Reading a minibinder interface on a putative endonuclease

The binder covers a strip of exposed strand, an adjoining nonpolar patch and the nearby loops of a putative restriction endonuclease domain-containing protein from Nocardiopsis kunsanensis. It is a 66-residue minibinder with a long helix and three strands.

Target: MRSLRTVTVRIPDSEDRYVPDLAVVPTAVARSEVWLRSAEDLELAVEAVSSSSALHDWKARIKGYARAGVPLYLVTDPSKGGIALFSVPEGGKYQTVERAVPGASVHLGAPFALGIEAAALLQ

Starting binder: LEGLSPEERERVRRRREREHREKMRRLRRLIRLLAEASDEPIRANLTQPEGGTTSYTLTRGKVEEL

Here is the predicted structure of the unmutated complex.
């Protein structure tokens, strides 16, 4: 049984699937094969982009994660020197975005209650 | 990579490997920050360069690989 190999986010009404670089779920959910069928249990998805990543792919990913209802989506871009935290997925769109460069922080709400200074994820 | 010499292909491969290692290092740092903030057990799955996944249990500053 391959219950913990990959967290795949299926996009509603689409054949699109995304595998985030880092996925955070509650431990009880992570044991069950059921959570592989739904993104509703995913608390945080993180993507680290390369300098030449296609902008179109990231725009599509942002919309996809919002449609899937992923509460927190964090994008880091070391080549451009910034991070962005997307939150409050409603109506297929994230309603909030918080951006930071080194010297500034983004703030993960519940369940983490954590401020992350951008240099920690860029350097 | 049809227009690249063997030496150029090797340089590209080494650069990609360094970029992947740096990416993993930064993501592992994020895992540690999340562990320090977590009051409840949570699971983090990190996808490796070749598609494999490493799972961690995070709580109160502890990171345990499964």
């Amino acid at each position: 049984m391959r219950s913990l190999r990959t967290v795949t986010v299926r996009i509603p009404d689409s054949e699109d699937r995304y595998v985030p670089d880092l996925a955070v779920v509650p431990t009880a959910v992570a044991r069950s094969e059921v959570w592989l069928r739904s993104a509703e249990d995913l608390e945080l998805a993180v993507e680290a982009v390369s300098s030449s990543s296609a902008l179109h792919d990231w725009k599509a990913r942002i919309k996809g994660y919002a449609r899937a209802g992923v509460p927190l989506y964090l994008v880091t871009d070391p080549s451009k020197g910034g991070i962005a935290l997307f939150s409050v997925p409603e109506g297929g769109k994230y309603q909030t975005v918080e951006r930071a460069v080194p010297g500034a922080s983004v703030h993960l709400g519940a369940p983490f209650a954590l401020g992350i200074e951008a240099a920690a994820l860029l350097q | 990579l049809e227009g690249l010499s063997p030496e150029e292909r090797e340089r590209v491969r080494r650069r990609r490997e360094r970029e992947h290692r740096e990416k993993m290092r930064r993501l592992r740092r994020l895992i540690r920050l999340l562990a320090e903030a977590s009051d409840e057990p949570i699971r983090a799955n990190l996808t490796q360069p070749e598609g494999g996944t490493t799972s961690y249990t995070l709580t109160r500053g502890k990171v345990e690989e499964l």

All structures and effects on binding here come from computation, not experiment. Each design makes one substitution in the template, the best binder so far, and is compared with it.

What does Arg43 to Ile do in the binder's first strand?

Prediction: The modelled interaction is unchanged. Both residues touch target Val25 and Ala30 and pair with the Val25 backbone, which suggests the charge is dispensable.

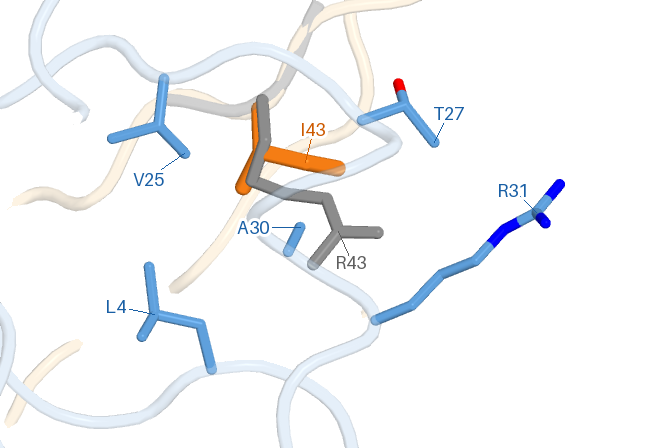
Arg43 to Ile near target Val25 and Ala30, with the old side chain gray, the new one orange and target residues blue. Each close-up shows one of several predicted models, with close polar atoms joined by dashes; some don't hold up in repeat predictions, and the text doesn't count them.

How does Leu30 to Arg, in the binder's helix, fare?

Prediction: This is expected to be a much weaker binder. Leucine rests against target Leu22, Val46 and Leu121. Arginine yields no reliable placement, so its contacts are unknown, but burying a charge there is probably costly.

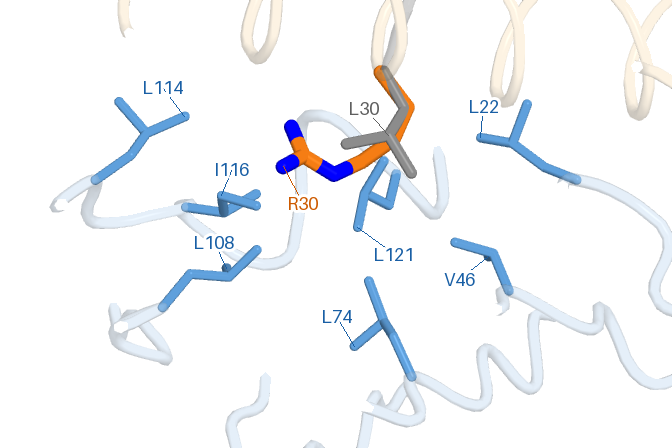
Leu30 to Arg near target Leu22, Val46 and Leu121.

What about Leu66 to His, at the binder's C-terminus?

Prediction: Modelled binding stays level. Leucine only grazes target Leu4 and histidine finds no lasting partner, so little seems at stake.

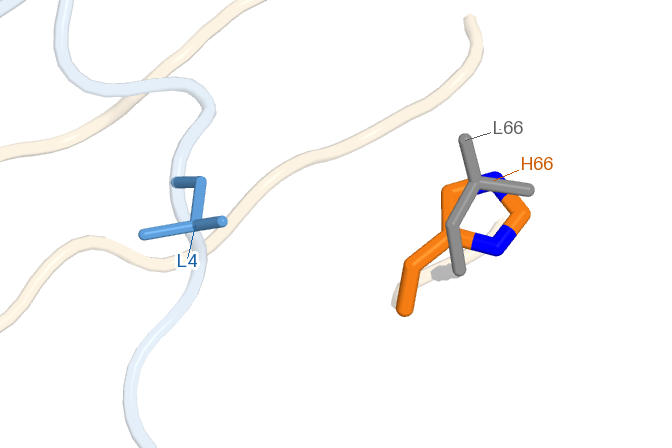
Leu66 to His near target Leu4.

Back in the binder's helix, what follows from Leu30 to Phe?

Prediction: The design is expected to bind about as well. The ring keeps leucine's partners and reaches target Leu44, Leu74 and Ile116. Binder Leu34 loses Leu44 and binder Ile42 loses target Phe112, possibly offsetting the gain.

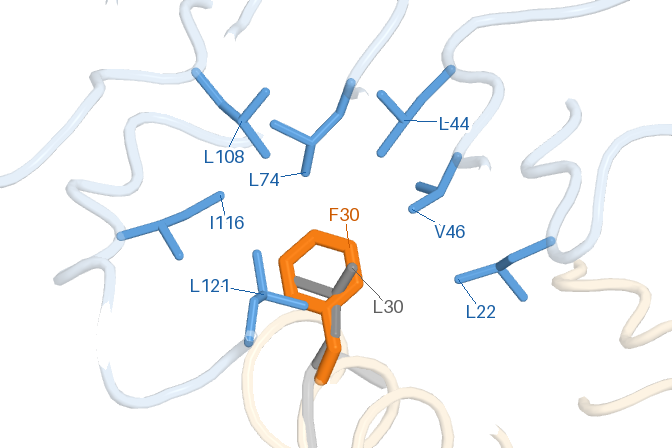
Leu30 to Phe among target Leu22, Leu44, Val46, Leu74, Ile116 and Leu121.

One helical turn along, does Leu34 to Ile matter?

Prediction: The modelled interaction holds steady. Isoleucine gives up target Leu44 but keeps Phe112, which appears to be enough.

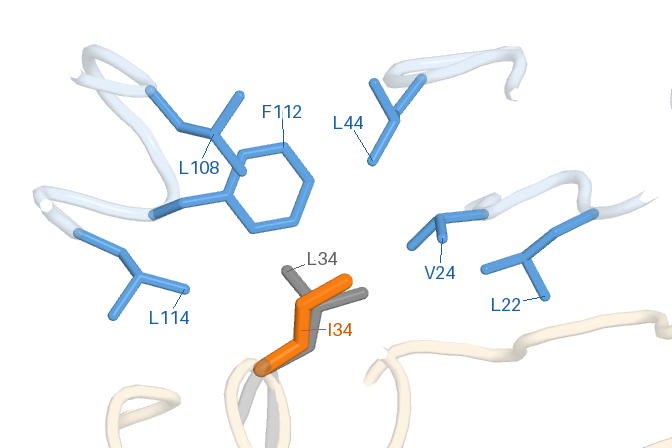
Leu34 to Ile near target Leu44 and Phe112.

What happens with Thr47 to Val in the binder's first strand?

Prediction: Expected binding is much the same. Valine lacks the hydroxyl that bonds to the target's Pro20 backbone, and it leans on target Asp21 instead of Val19. Backbone pairing with Asp21 survives and may matter more.

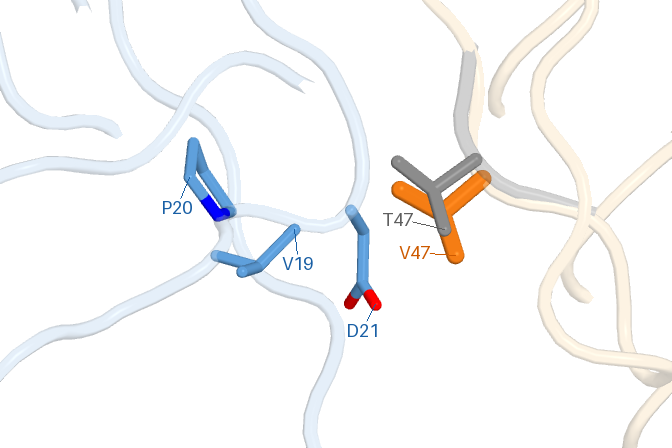
Thr47 to Val near target Val19, Pro20 and Asp21.

And Thr57 to Asn, in the binder's second strand?

Prediction: The modelled interaction gets stronger, and this design becomes the template. Threonine has no persistent partner, and asparagine merely brushes target Thr27. A salt bridge appears between binder Glu65 and target Arg2, so the effect may be indirect; the local contacts do not explain it.

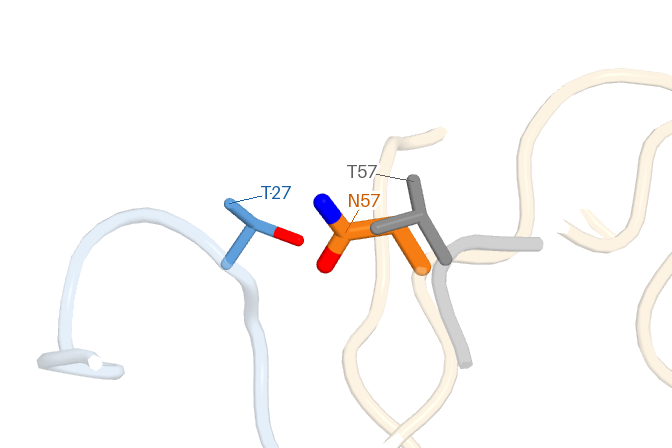
Thr57 to Asn near target Thr27.

In the same strand, what does Thr53 to Val bring?

Prediction: No real change in binding is expected. Threonine bonds to the backbone of target Arg5 and Val7 and touches the Val7 side chain, whereas valine just meets Thr6. The Glu65 salt bridge also goes, while binder Thr47 gains contacts with target Pro20 and Asp21, perhaps compensating.

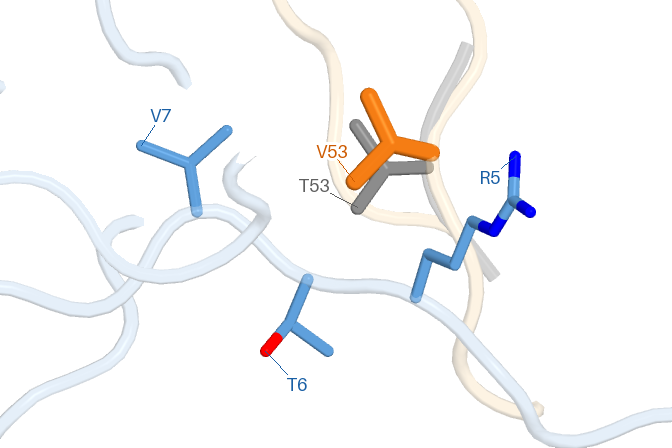
Thr53 to Val near target Arg5, Thr6 and Val7.

How does the binder's helix take Arg26 to Phe?

Prediction: The modelled interaction gets weaker. Arginine lies along target Pro78, Leu121 and Leu122 and hydrogen-bonds to the Leu122 backbone. Phenylalanine keeps Pro78 and Leu121 and adds Thr76, but loses Leu122. The site seems to suit a long chain with a polar tip.

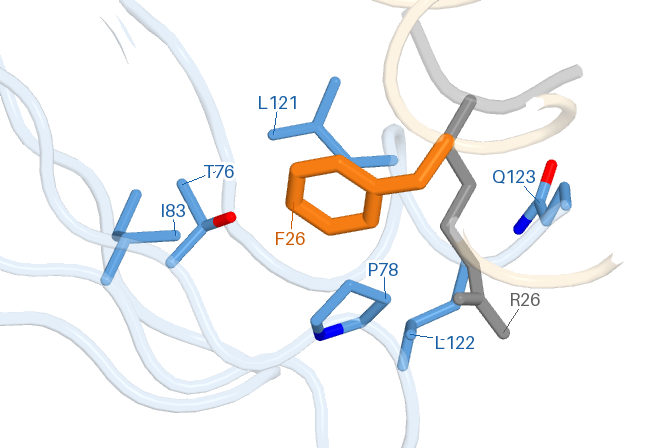
Arg26 to Phe near target Thr76, Pro78, Leu121 and Leu122.

What is the effect of Glu65 to Tyr in the binder's third strand?

Prediction: A weaker binder is expected. Glutamate forms a salt bridge with target Arg2, while tyrosine makes no stable contact. Lost charge pairing may contribute, though the bridge vanishes without penalty in the Val53 design.

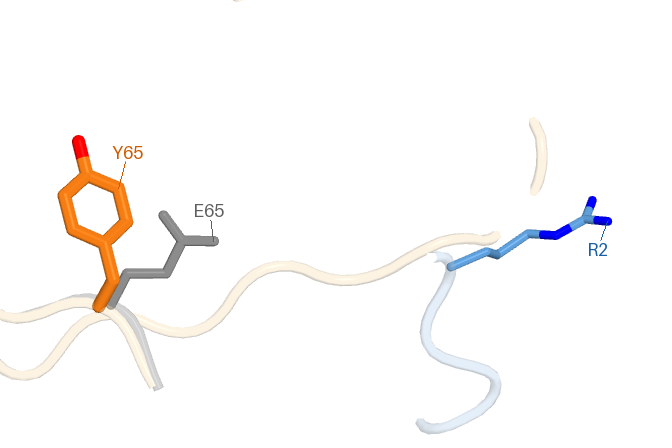
Glu65 to Tyr near target Arg2.

Where does Ile31 to Ala, in the binder's helix, lead?

Prediction: The modelled interaction gets much weaker. Isoleucine sits against target Leu22, which alanine fails to reach, and the Glu65 bridge disappears too. The short side chain probably leaves a nonpolar gap and may also loosen the binder's own core.

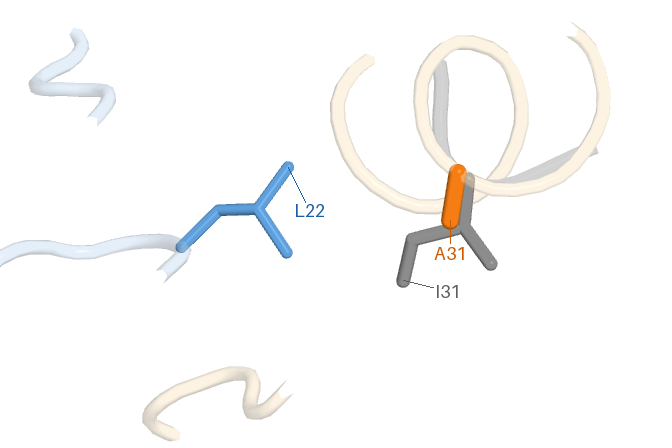
Ile31 to Ala near target Leu22.

What comes of Ile42 to Phe in the binder's first strand?

Prediction: This design is expected to be a stronger binder, and it becomes the template, carrying Asn57 along. Phenylalanine keeps isoleucine's contacts with target Val24 and Phe112 and its backbone bond to Thr27, and adds Val25, Pro26, Glu43 and Pro111. Binder Thr47 and Thr53 gain backbone contacts, while the Glu65 bridge is lost. Wider coverage may help, but so may these distant shifts.

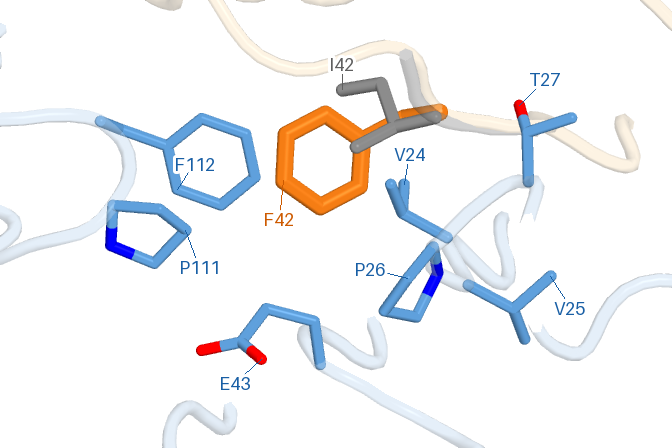
Ile42 to Phe among target Val24, Val25, Pro26, Glu43, Pro111 and Phe112.

At the same position, how does Phe42 to Val compare?

Prediction: The two are about equal in modelled binding. Valine retains only target Val24, Val25 and the Thr27 bond, while binder Ala37 picks up target Phe112. Ring size alone therefore cannot explain phenylalanine's advantage over isoleucine.

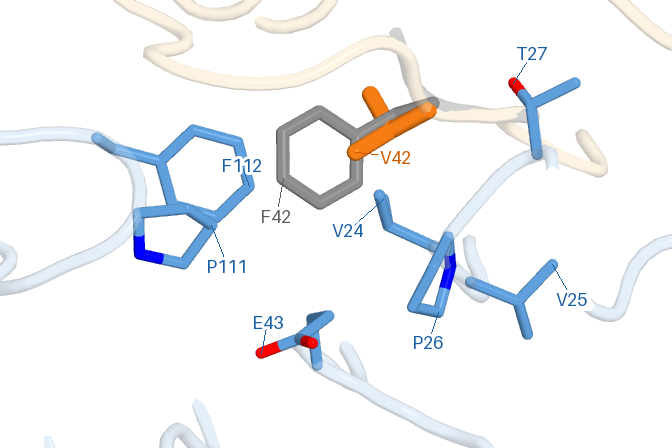
Phe42 to Val near target Val24, Val25, Thr27 and Phe112.

What does Leu30 to Val do in the binder's helix?

Prediction: It is expected to make a weaker binder. Valine touches target Leu22 and Leu121 but falls short of Val46, which binder Leu27 now meets. Binder Glu19 and Lys23 also lose hydrogen bonds. The patch is probably underfilled.

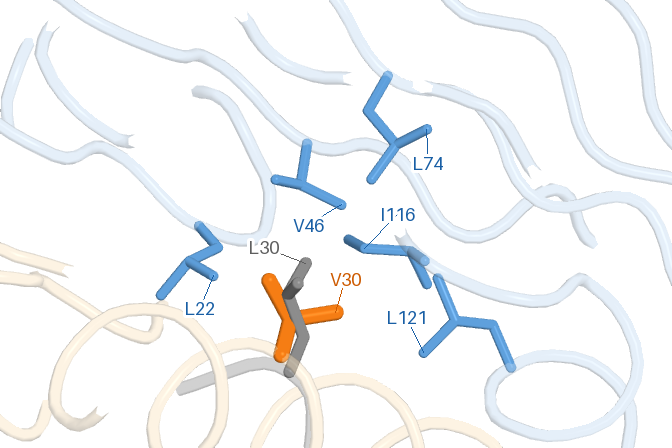
Leu30 to Val near target Leu22, Val46 and Leu121.

Earlier in the helix, what about Glu19 to Trp?

Prediction: The modelled interaction is about as strong as before. Hydrogen bonds to target Ser51 and Ser52 give way to ring contacts with Ala48, Val49 and Ser50, apparently an even trade.

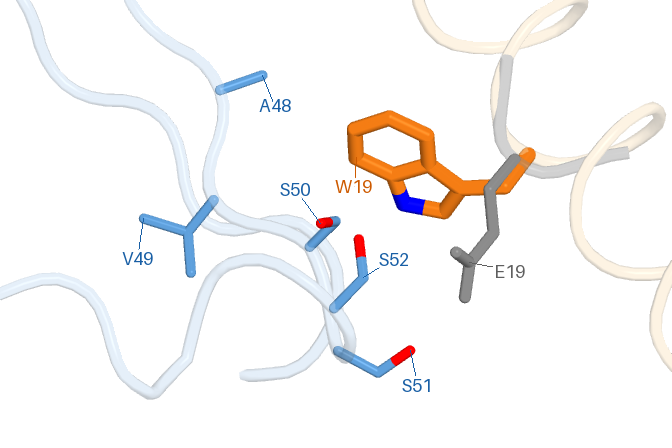
Glu19 to Trp near target Ala48, Val49, Ser50, Ser51 and Ser52.

Does Leu66 to Ala, at the binder's tail, make a difference?

Prediction: None of note is expected. In this template, leucine pairs with the backbone of target Met1. Alanine lets go, so, as with histidine, the tail appears to contribute little.

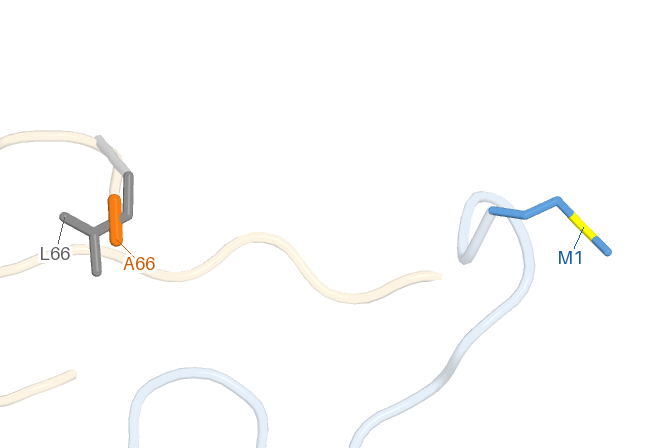
Leu66 to Ala near target Met1.

How does Glu19 to Met fare in the binder's helix?

Prediction: Modelled binding again stays put. Methionine loses the bonds to target Ser51 and Ser52 without replacing them. This suggests they are optional, and that tryptophan had little to make up for.

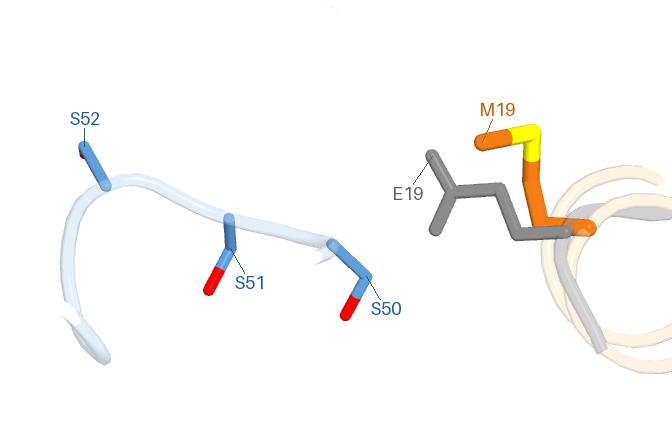
Glu19 to Met near target Ser50, Ser51 and Ser52.

What follows from Phe42 to Tyr in the binder's first strand?

Prediction: The design is expected to match the template. Tyrosine keeps all of phenylalanine's partners, from target Val24 to Phe112, and its hydroxyl seems tolerated without finding a bond of its own.

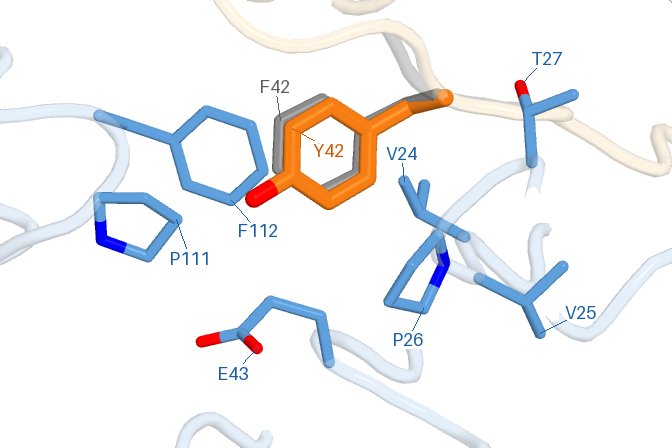
Phe42 to Tyr among target Val24, Pro26, Glu43, Pro111 and Phe112.

And Leu30 to Gln, in the binder's helix?

Prediction: Here the modelled interaction gets weaker. Glutamine still reaches target Leu22, Val46 and Leu121, but brings a polar amide among nonpolar groups. Taken with the other substitutions here, this suggests the position needs both bulk and hydrophobicity.

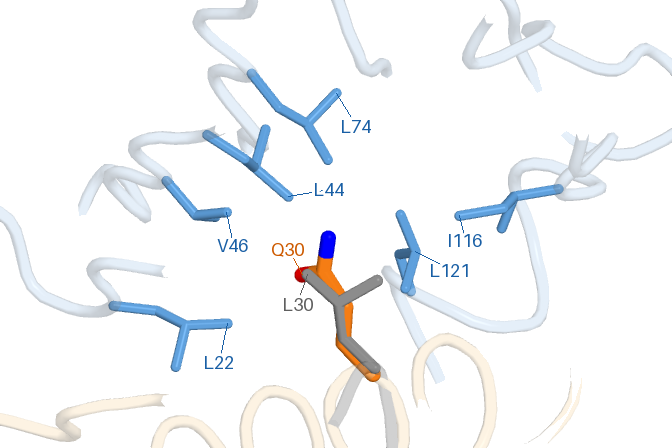
Leu30 to Gln near target Leu22, Val46 and Leu121.

The best design combines Thr57 to Asn with Ile42 to Phe. Its interface is modelled with confidence, and it is expected to be a much stronger binder than the start.

Final binder: LEGLSPEERERVRRRREREHREKMRRLRRLIRLLAEASDEPFRANLTQPEGGTTSYNLTRGKVEEL

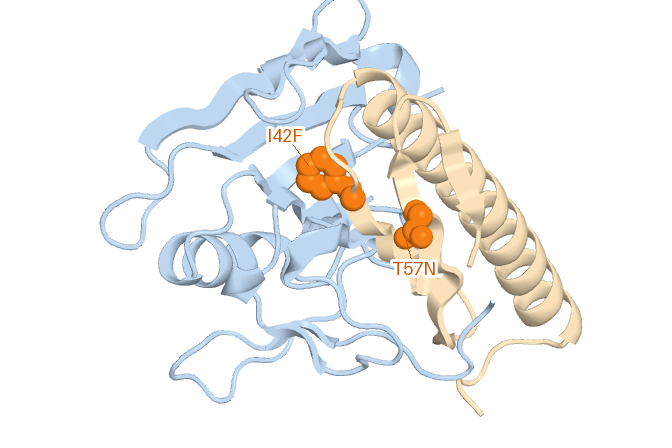
The final complex, with the target pale blue, the binder pale orange and the side chains at Phe42 and Asn57 as orange spheres.

The predictions favor a binder that covers the target's Leu22, Val46 and Leu121 with large nonpolar side chains: leucine or phenylalanine at binder position 30 and isoleucine at 31. They disfavor a small, polar or charged residue at 30 and alanine at 31. Beside this patch, they prefer arginine to phenylalanine at binder position 26, where it can bond to the target's Leu122 backbone.

The binder's first strand pairs with the backbone of target Asp21, Ala23 and Val25, and tolerates the nonpolar replacements tried at 43 and 47. At binder position 42, the predictions favor phenylalanine, with tyrosine and valine about equal to it. They also prefer asparagine to threonine at 57 and glutamate to tyrosine at 65, for less certain reasons. Binder positions 19, 34, 53 and 66 accept the substitutions tried with little predicted effect.